# Designing an antibody Fv against galactosyldiacylglycerol synthase

Target, galactosyldiacylglycerol synthase from Bacteroidota (possibly one domain of it): MVKIFDLESDQFIVDLTDEEFAALAEALEEDSIGDVDYYLHVTDVEFIEEQGTSVSLIAKLKAMLEGREDREIRFQRM

Starting Fv, with heavy (HC) and light (LC) chains each numbered sequentially: VH: EVQLLESGGGLVQPGGSLRLSCAASGFTYRIYEMSWVRQAPGKGLEWVSAIRGRRGTTYYADSVKGRFTISRDNSKNTLYLQMNSLRAEDTAVYYCAKSHRHSGAFPFWGQGTLVTVSS VL: DIQMTQSPSSLSASVGDRVTITCRASQSVSIWLNWYQQKPGKAPKLLIYAGSYLASGVPSRFSGSGSGTDFTLTISSLQPEDFATYYCQQGRTPPWTFGQGTKVEIK

A model of the two together, with the target as the first chain:
């Protein structure tokens, strides 16, 4: 399980399963163990949706944005 | 407010070298892809190079590959372009730009710095 | 590389006219087509991204449509401040290529 936080406020946003997080990390950037923060934009969600990704992940990505055009996020593995 | 400020342009002879800098502020610099885009006088826009945020994976247009090196210093919020083996066709205004990851769009641009390569 | 071709290269129009600029990609870019406005001596300004999203602060008279290879920028009622050169740019695949530009002159 991976927890997602707002980068600036540290507000908890949503949990991702390990499978959901792996799909997100693959789509957003070449992953490294040291990368714990991301920039999520509404067009990133469209890109990921175009790849045929699970409905659950897409719903969670939209929830991360909360109607914003973009959001800076941080994740933490448990 | 997002601000990007280029510097380091100037006049240089063919075969010479020049290093451009771009100071960034108003956003969390380390997580954004940054690009250099150039415009020759009276001509259109040409993407030159991009660098990913924290990891720094780099991309180059074929026209500059092997001669230009993009880099960043996330502790100073600064983007660099090292330009070597300069040619007359490299004469342009060079813009620093903040990128969207997947749209490939450039929502924010600096005002540019002029590089002139001539004898 | 994906070649981007704009049409027309230039146009003249009156204030209040509807202006349409087209952009054609040499291969599909899906929705990943962006539009910019550039005034003389200034950096480009993003107008439309990902085919049809209006960038922040851009007037609603600007709109984008299309997908695949054919895209359109529309200015519904041309204003005096819309005198500029307009560029399309594909964001699907590096290198991020631009069209050659369309110069819009206002009478």
């Amino acid at each position: 399980m991976v927890k997602i936080f707002d980068l600036e406020s540290d507000q908890f946003i949503v949990d991702l399963t390990d499978e959901e997080f792996a799909a997100l990390a693959e789509a957003l950037e070449e992953d490294s163990i040291g990368d714990v923060d991301y920039y999520l934009h509404v067009t990133d969600v469209e890109f990921i949706e175009e790849q045929g990704t699970s409905v659950s992940l897409i719903a969670k990505l939209k929830a991360m944005l909360e109607g914003r055009e973009d959001r800076e996020i941080r994740f933490q593995r448990m | 407010e997002v601000q990007l400020l280029e510097s380091g342009g100037g006049l240089v002879q063919p075969g010479g070298s020049l290093r451009l800098s771009c100071a960034a502020s108003g956003f969390t610099y380390r997580i954004y892809e940054m690009s250099w885009v150039r415009q020759a006088p009276g001509k259109g826009l040409e993407w030159v190079s991009a660098i990913r945020g924290r990891r720094g994976t780099t991309y180059y247009a074929d026209s500059v590959k092997g001669r230009f090196t993009i880099s960043r210093d996330n502790s100073k919020n600064t983007l660099y372009l090292q330009m070597n083996s300069l040619r007359a066709e490299d004469t342009a205004v060079y813009y620093c730009a903040k990128s969207h990851r997947h749209s490939g769009a450039f929502p924010f641009w600096g005002q540019g710095t002029l590089v002139t390569v001539s004898s | 590389d994906i070649q981007m071709t704009q049409s027309p290269s230039s146009l003249s129009a009156s204030v209040g006219d509807r202006v349409t600029i087209t952009c054609r990609a040499s291969q599909s870019v899906s929705i990943w087509l962006n539009w910019y406005q550039q005034k003389p001596g200034k950096a480009p300004k993003l107008l439309i991204y990902a085919g049809s999203y209006l960038a922040s602060g851009v007037p609603s008279r600007f709109s984008g449509s299309g997908s695949g290879t054919d895209f359109t920028l529309t200015i519904s009622s041309l204003q005096p401040e819309d005198f500029a050169t307009y560029y399309c740019q594909q964001g699907r695949t590096p290198p991020w290529t631009f069209g050659q530009g369309t110069k819009v002159e206002i009478k």

All structures and binding outcomes here are computed predictions, and none comes from an assay.

## The heavy-chain loops

Problem: What does HC G53Q + A105I, in CDR-H2 and CDR-H3, do to the starting design?

Solution: Predicted binding is stronger, and this candidate becomes the current lead. Neither original residue has a steady contact. HC Gln53 now hydrogen-bonds to the target's Glu30, while HC Ile105 packs against its His41. (Residues without a chain label always belong to the target.) Longer side chains seem to reach unused surface, though either replacement could be responsible.

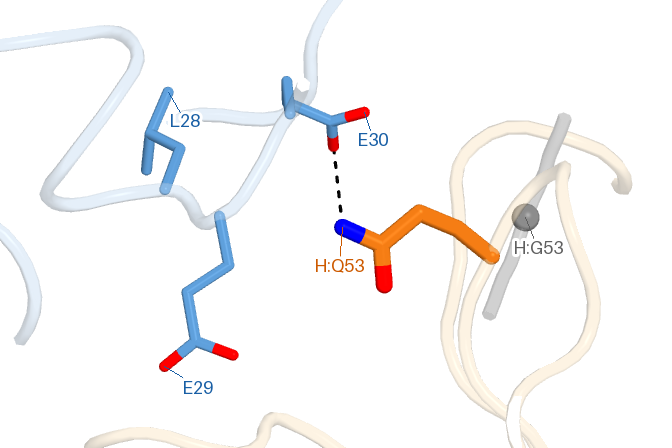
HC G53Q near Leu28, Glu29 and Glu30, with the old side chain gray, the new one orange and target residues blue. Each close-up shows one of several predicted models, with close polar atoms joined by dashes; the text goes by what most predictions agree on, which may be fewer bonds.

Problem: How does the current lead respond to HC P107F in CDR-H3?

Solution: Predicted affinity rises sharply, and the replacement is kept. Proline makes no lasting contact, whereas phenylalanine lies against Tyr39 and His41. Covering these two strand residues with a large ring probably explains the gain.

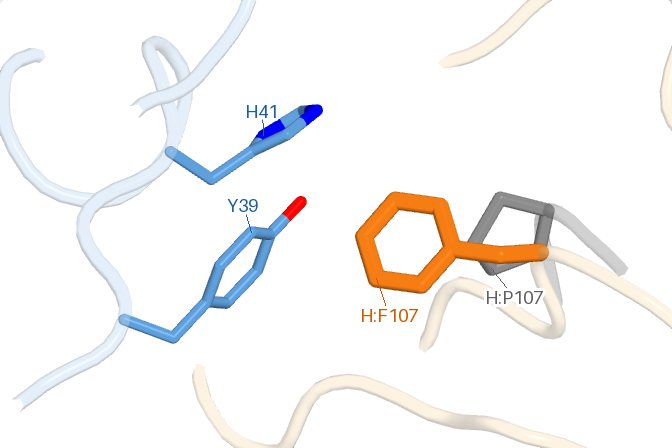
HC P107F beside Tyr39 and His41.

Problem: What follows from HC I31L + R54H, in CDR-H1 and CDR-H2?

Solution: The modelled interaction gets stronger, so both carry forward. HC Leu31 retains isoleucine's packing on Asp37 and Glu72 but leaves Tyr38 and Tyr39. HC His54 gives up arginine's salt bridges to Glu30, Asp35 and Asp37, keeps the hydrogen bond to the Asp37 backbone, and touches Val36. HC Arg52 picks up Glu30. These contacts do not readily explain the gain.

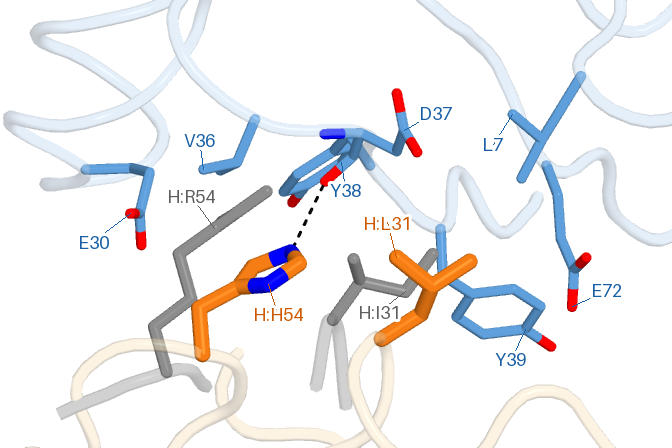
HC I31L + R54H around Glu30, Val36, Asp37 and Glu72.

## Rings facing the helix and strands

Problem: Does LC W32F, in CDR-L1, change anything?

Solution: Predicted affinity holds steady, and the current lead stays. Phenylalanine loses tryptophan's hydrogen bond to Glu50 and its contact with Thr43, but packs on Glu46, Phe47 and Glu50. The smaller ring appears sufficient for this helix.

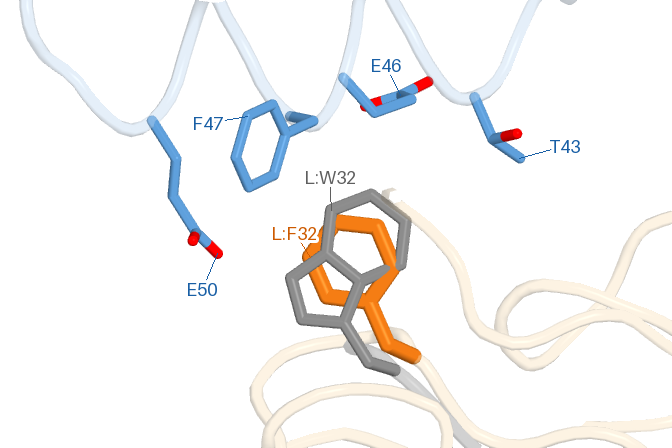
LC W32F facing Thr43, Glu46, Phe47 and Glu50.

Problem: What if LC W32F comes with HC Y32F + S99G, in CDR-H1 and CDR-H3?

Solution: Predicted affinity is higher, making this the current lead. HC Phe32 stays on Tyr39 without tyrosine's hydrogen bond to Glu72, and HC Leu31 regains Tyr39. HC position 99 has no steady contact before or after, while LC Phe32 covers Glu46 and Phe47. Since LC W32F alone makes no difference, the HC replacements probably contribute, although their effects cannot be separated.

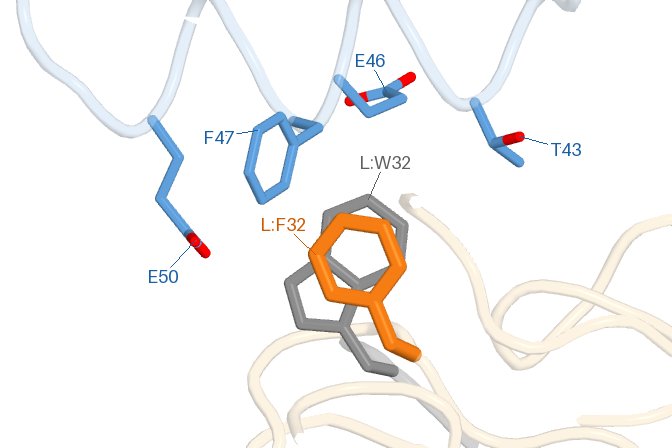
LC W32F, one of this candidate's replacements, beside Glu46 and Phe47.

Problem: How does HC H100K + H102L fare in CDR-H3?

Solution: Predicted binding is about the same, and neither is adopted. HC Lys100 keeps histidine's packing on Tyr39 and His41, forms a salt bridge with Asp44, and hydrogen-bonds to Tyr38 and the Tyr39 backbone. HC Leu102 still rests on Leu28 and Phe47 and adds Asp44, but cannot hydrogen-bond to the Leu28 backbone. Gains and losses may cancel.

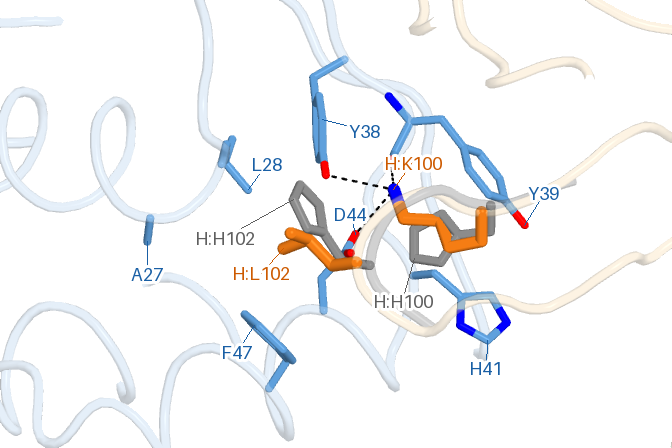
HC H100K + H102L among Leu28, Tyr39, His41, Asp44 and Phe47.

## Around the acidic patches

Problem: What comes of HC H54R + LC Y49N, in CDR-H2 and the light-chain framework?

Solution: Predicted affinity falls, so the pair is dropped. HC Arg54 restores salt bridges to Asp35 and Asp37. LC Asn49 preserves the hydrogen bond to Glu69 but loses tyrosine's packing on His41, Thr43 and Glu69. The missing ring may be costly, and arginine may suit HC position 54 less well than histidine.

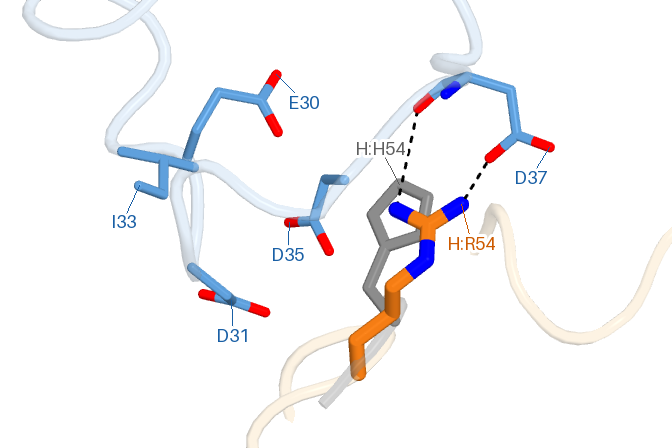
HC H54R near Glu30, Asp35 and Asp37.

Problem: What is the effect of HC R55H in CDR-H2?

Solution: The modelled interaction is essentially unchanged, and the current lead stands. Arginine's salt bridge to Asp31 disappears, and histidine finds no steady partner. That charge pair apparently adds little, perhaps because water competes for it.

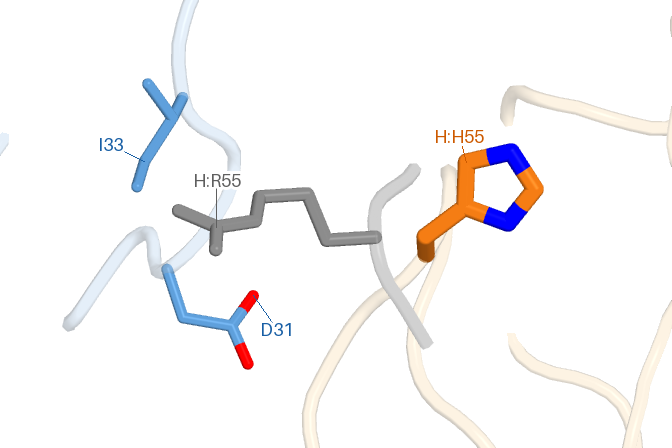
HC R55H near Asp31 and Ile33.

Problem: Where does HC L31R with LC I31L + Y53F lead, across CDR-H1, CDR-L1 and CDR-L2?

Solution: Predicted binding is much weaker, and the candidate is discarded. HC Arg31 gains a salt bridge to Asp37 but loses leucine's packing on Tyr38 and Glu72, while HC Arg52 loses its bonds to Leu28, Glu29 and Glu30. LC Leu31 only grazes Glu46, and LC Phe53 trades a hydrogen bond to that residue for packing. Arginine may disturb the neighboring loop, but the LC replacements could share the blame.

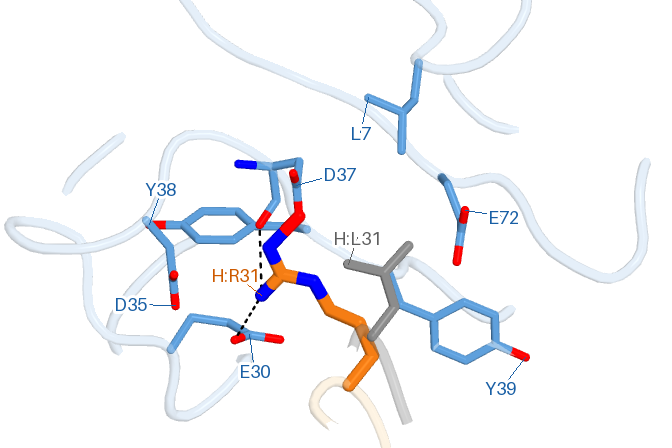
HC L31R beside Asp37, Tyr38, Tyr39 and Glu72.

Problem: How does LC R92K, in CDR-L3, compare with the current lead?

Solution: Predicted affinity stays level, so arginine remains. Lysine forms the same salt bridge to Glu50, suggesting that either positive side chain serves.

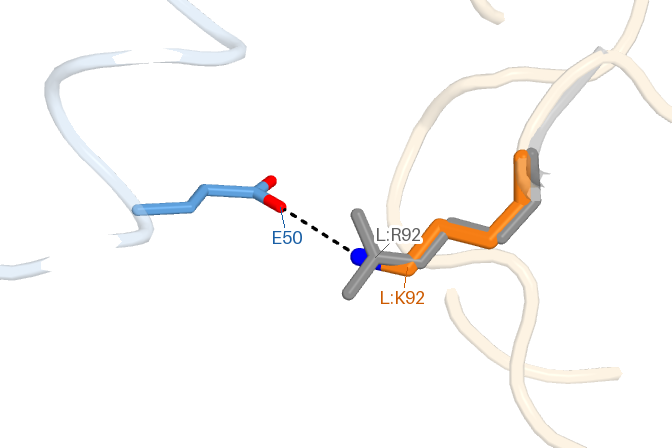
LC R92K opposite Glu50.

## Across the helix and strand faces

Problem: What happens with HC T28Y + S103Q and LC I31E, in CDR-H1, CDR-H3 and CDR-L1?

Solution: Predicted affinity is far lower, and all three are set aside. No reliable pose emerges, so the new contacts are unknown. In the current lead, HC Thr28 hydrogen-bonds to Glu72, HC Ser103 hydrogen-bonds to Thr43, and LC Ile31 packs on Glu46. Crowding at the two small residues, or repulsion between glutamates, is plausible.

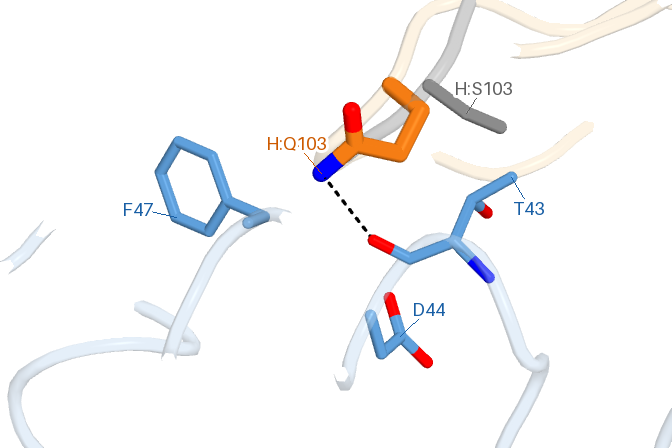
HC S103Q near Thr43, Asp44 and Phe47.

Problem: What does HC H100Y + LC R92H do in the two CDR3 loops?

Solution: The modelled interaction gets weaker, leaving the current lead in place. HC Tyr100 keeps histidine's partners and adds a hydrogen bond to the Tyr39 backbone, but HC Leu31 slips off Tyr39. LC His92 meets Glu50 with packing and a hydrogen bond instead of a salt bridge. Either the bulkier HC ring or the lost charge could be responsible.

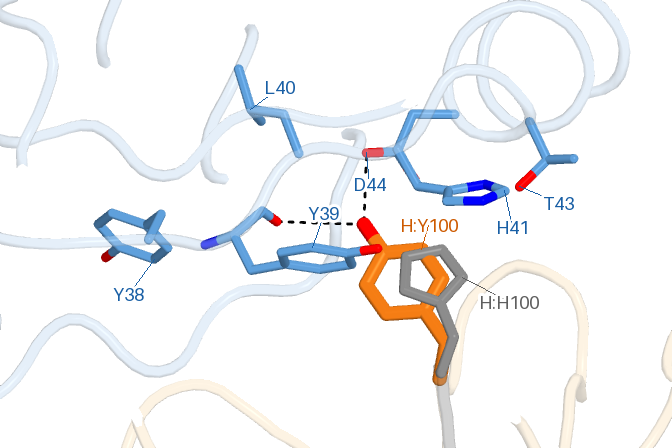
HC H100Y beside Tyr39, His41 and Asp44.

Problem: What results from the charge reversal HC R30E in CDR-H1?

Solution: Predicted binding hardly shifts, and the replacement is not kept. The salt bridge to Asp37 vanishes, glutamate makes no stable contact, and HC His54 moves its packing from Asp37 to Val36. This bridge seems dispensable.

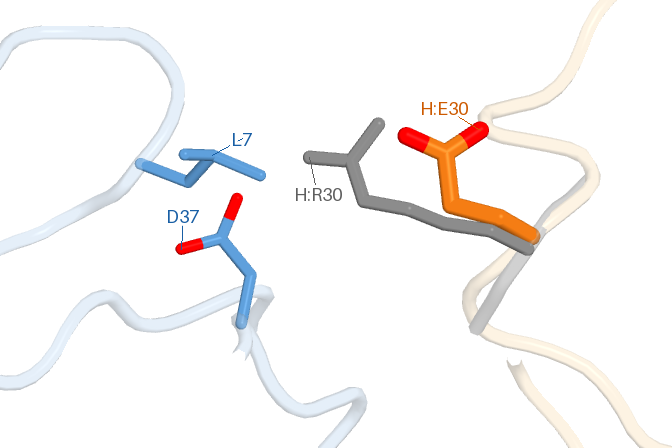
HC R30E near Leu7 and Asp37.

Problem: And what of HC R30G + LC Y49F, in CDR-H1 and the framework?

Solution: Predicted affinity is comparable, so the current lead stays. Glycine also forfeits the Asp37 bridge. LC Phe49 loses the hydrogen bond to Glu69 but keeps tyrosine's packing and adds Val42. The ring probably matters more than its hydroxyl.

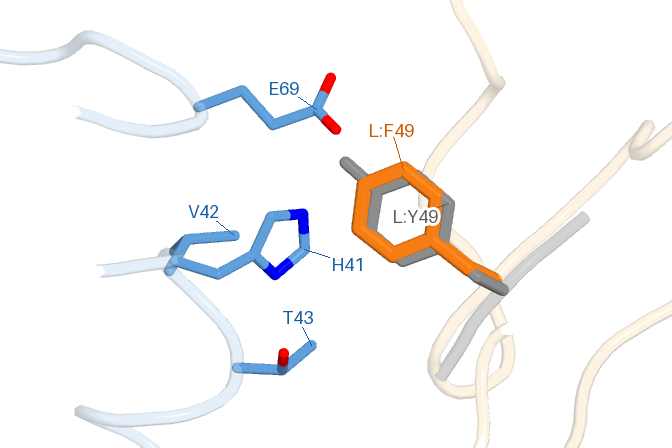
LC Y49F against His41, Val42, Thr43 and Glu69.

Problem: How does HC F107I + LC Y53R fare, in CDR-H3 and CDR-L2?

Solution: Predicted affinity is lower, and neither carries forward. HC Ile107 leaves His41 and only brushes Tyr39. LC Arg53 swaps tyrosine's hydrogen bond to Glu46 for a salt bridge and touches Val42. Given the earlier gain from HC Phe107, losing that ring is the likelier cause.

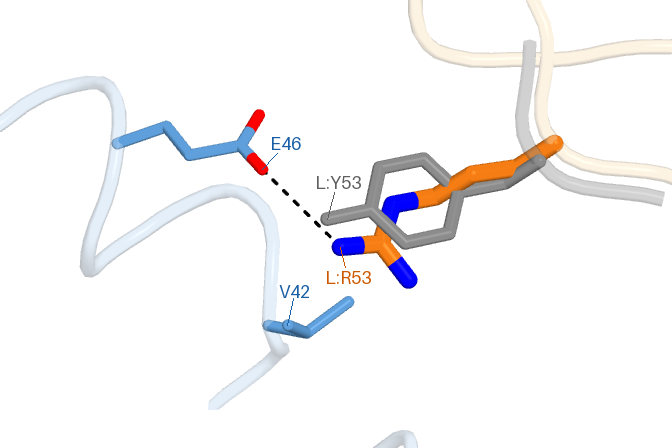
LC Y53R beside Val42 and Glu46.

Problem: What follows from HC F32L + H102W and LC F32M, in CDR-H1, CDR-H3 and CDR-L1?

Solution: Predicted binding is far weaker, and the candidate is dropped. Its pose is too uncertain to assign contacts. The replacements remove the HC ring on Tyr39 and the LC ring on Glu46 and Phe47, and enlarge the HC residue against Leu28 and Phe47. Lost packing or crowding could explain the result.

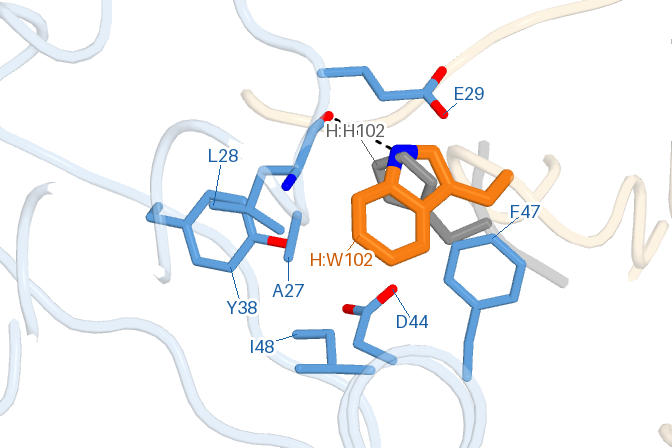
HC H102W near Leu28, Asp44 and Phe47.

## The whole interface

The best design is the fifth candidate, carrying HC I31L + Y32F + G53Q + R54H + S99G + A105I + P107F and LC W32F. Its modelled interface is confident, and its predicted binding is far stronger than at the start.

Final sequence: VH: EVQLLESGGGLVQPGGSLRLSCAASGFTYRLFEMSWVRQAPGKGLEWVSAIRQHRGTTYYADSVKGRFTISRDNSKNTLYLQMNSLRAEDTAVYYCAKGHRHSGIFFFWGQGTLVTVSS VL: DIQMTQSPSSLSASVGDRVTITCRASQSVSIFLNWYQQKPGKAPKLLIYAGSYLASGVPSRFSGSGSGTDFTLTISSLQPEDFATYYCQQGRTPPWTFGQGTKVEIK

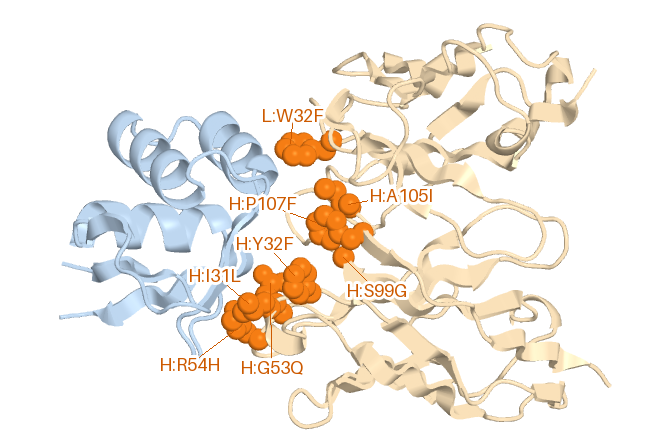
The final complex, with the target pale blue, the binder pale orange and side chains that differ from the start as orange spheres.

The predictions favor aromatic cover for Tyr39 and His41, most clearly from HC Phe107, supported by HC Leu31, HC Phe32, HC His100 and tyrosine or phenylalanine at LC 49. On the helix, they favor a ring at LC 32, with hydrophobic LC Ile31 and small, polar HC Ser103 nearby. The preferred design also pairs HC Arg52 and HC Gln53 with Glu30, HC His54 with Asp37, HC His102 with Leu28, and a positive LC 92 with Glu50.

Although the target is acidic, extra salt bridges bring no evident predicted gain, and those from HC 30 and HC 55 appear optional. With the caveat that these changes are tested only in combinations, the predictions argue against replacing interface rings with nonaromatic side chains, enlarging HC 28, 102 or 103, and putting a charge at position 31 of either chain.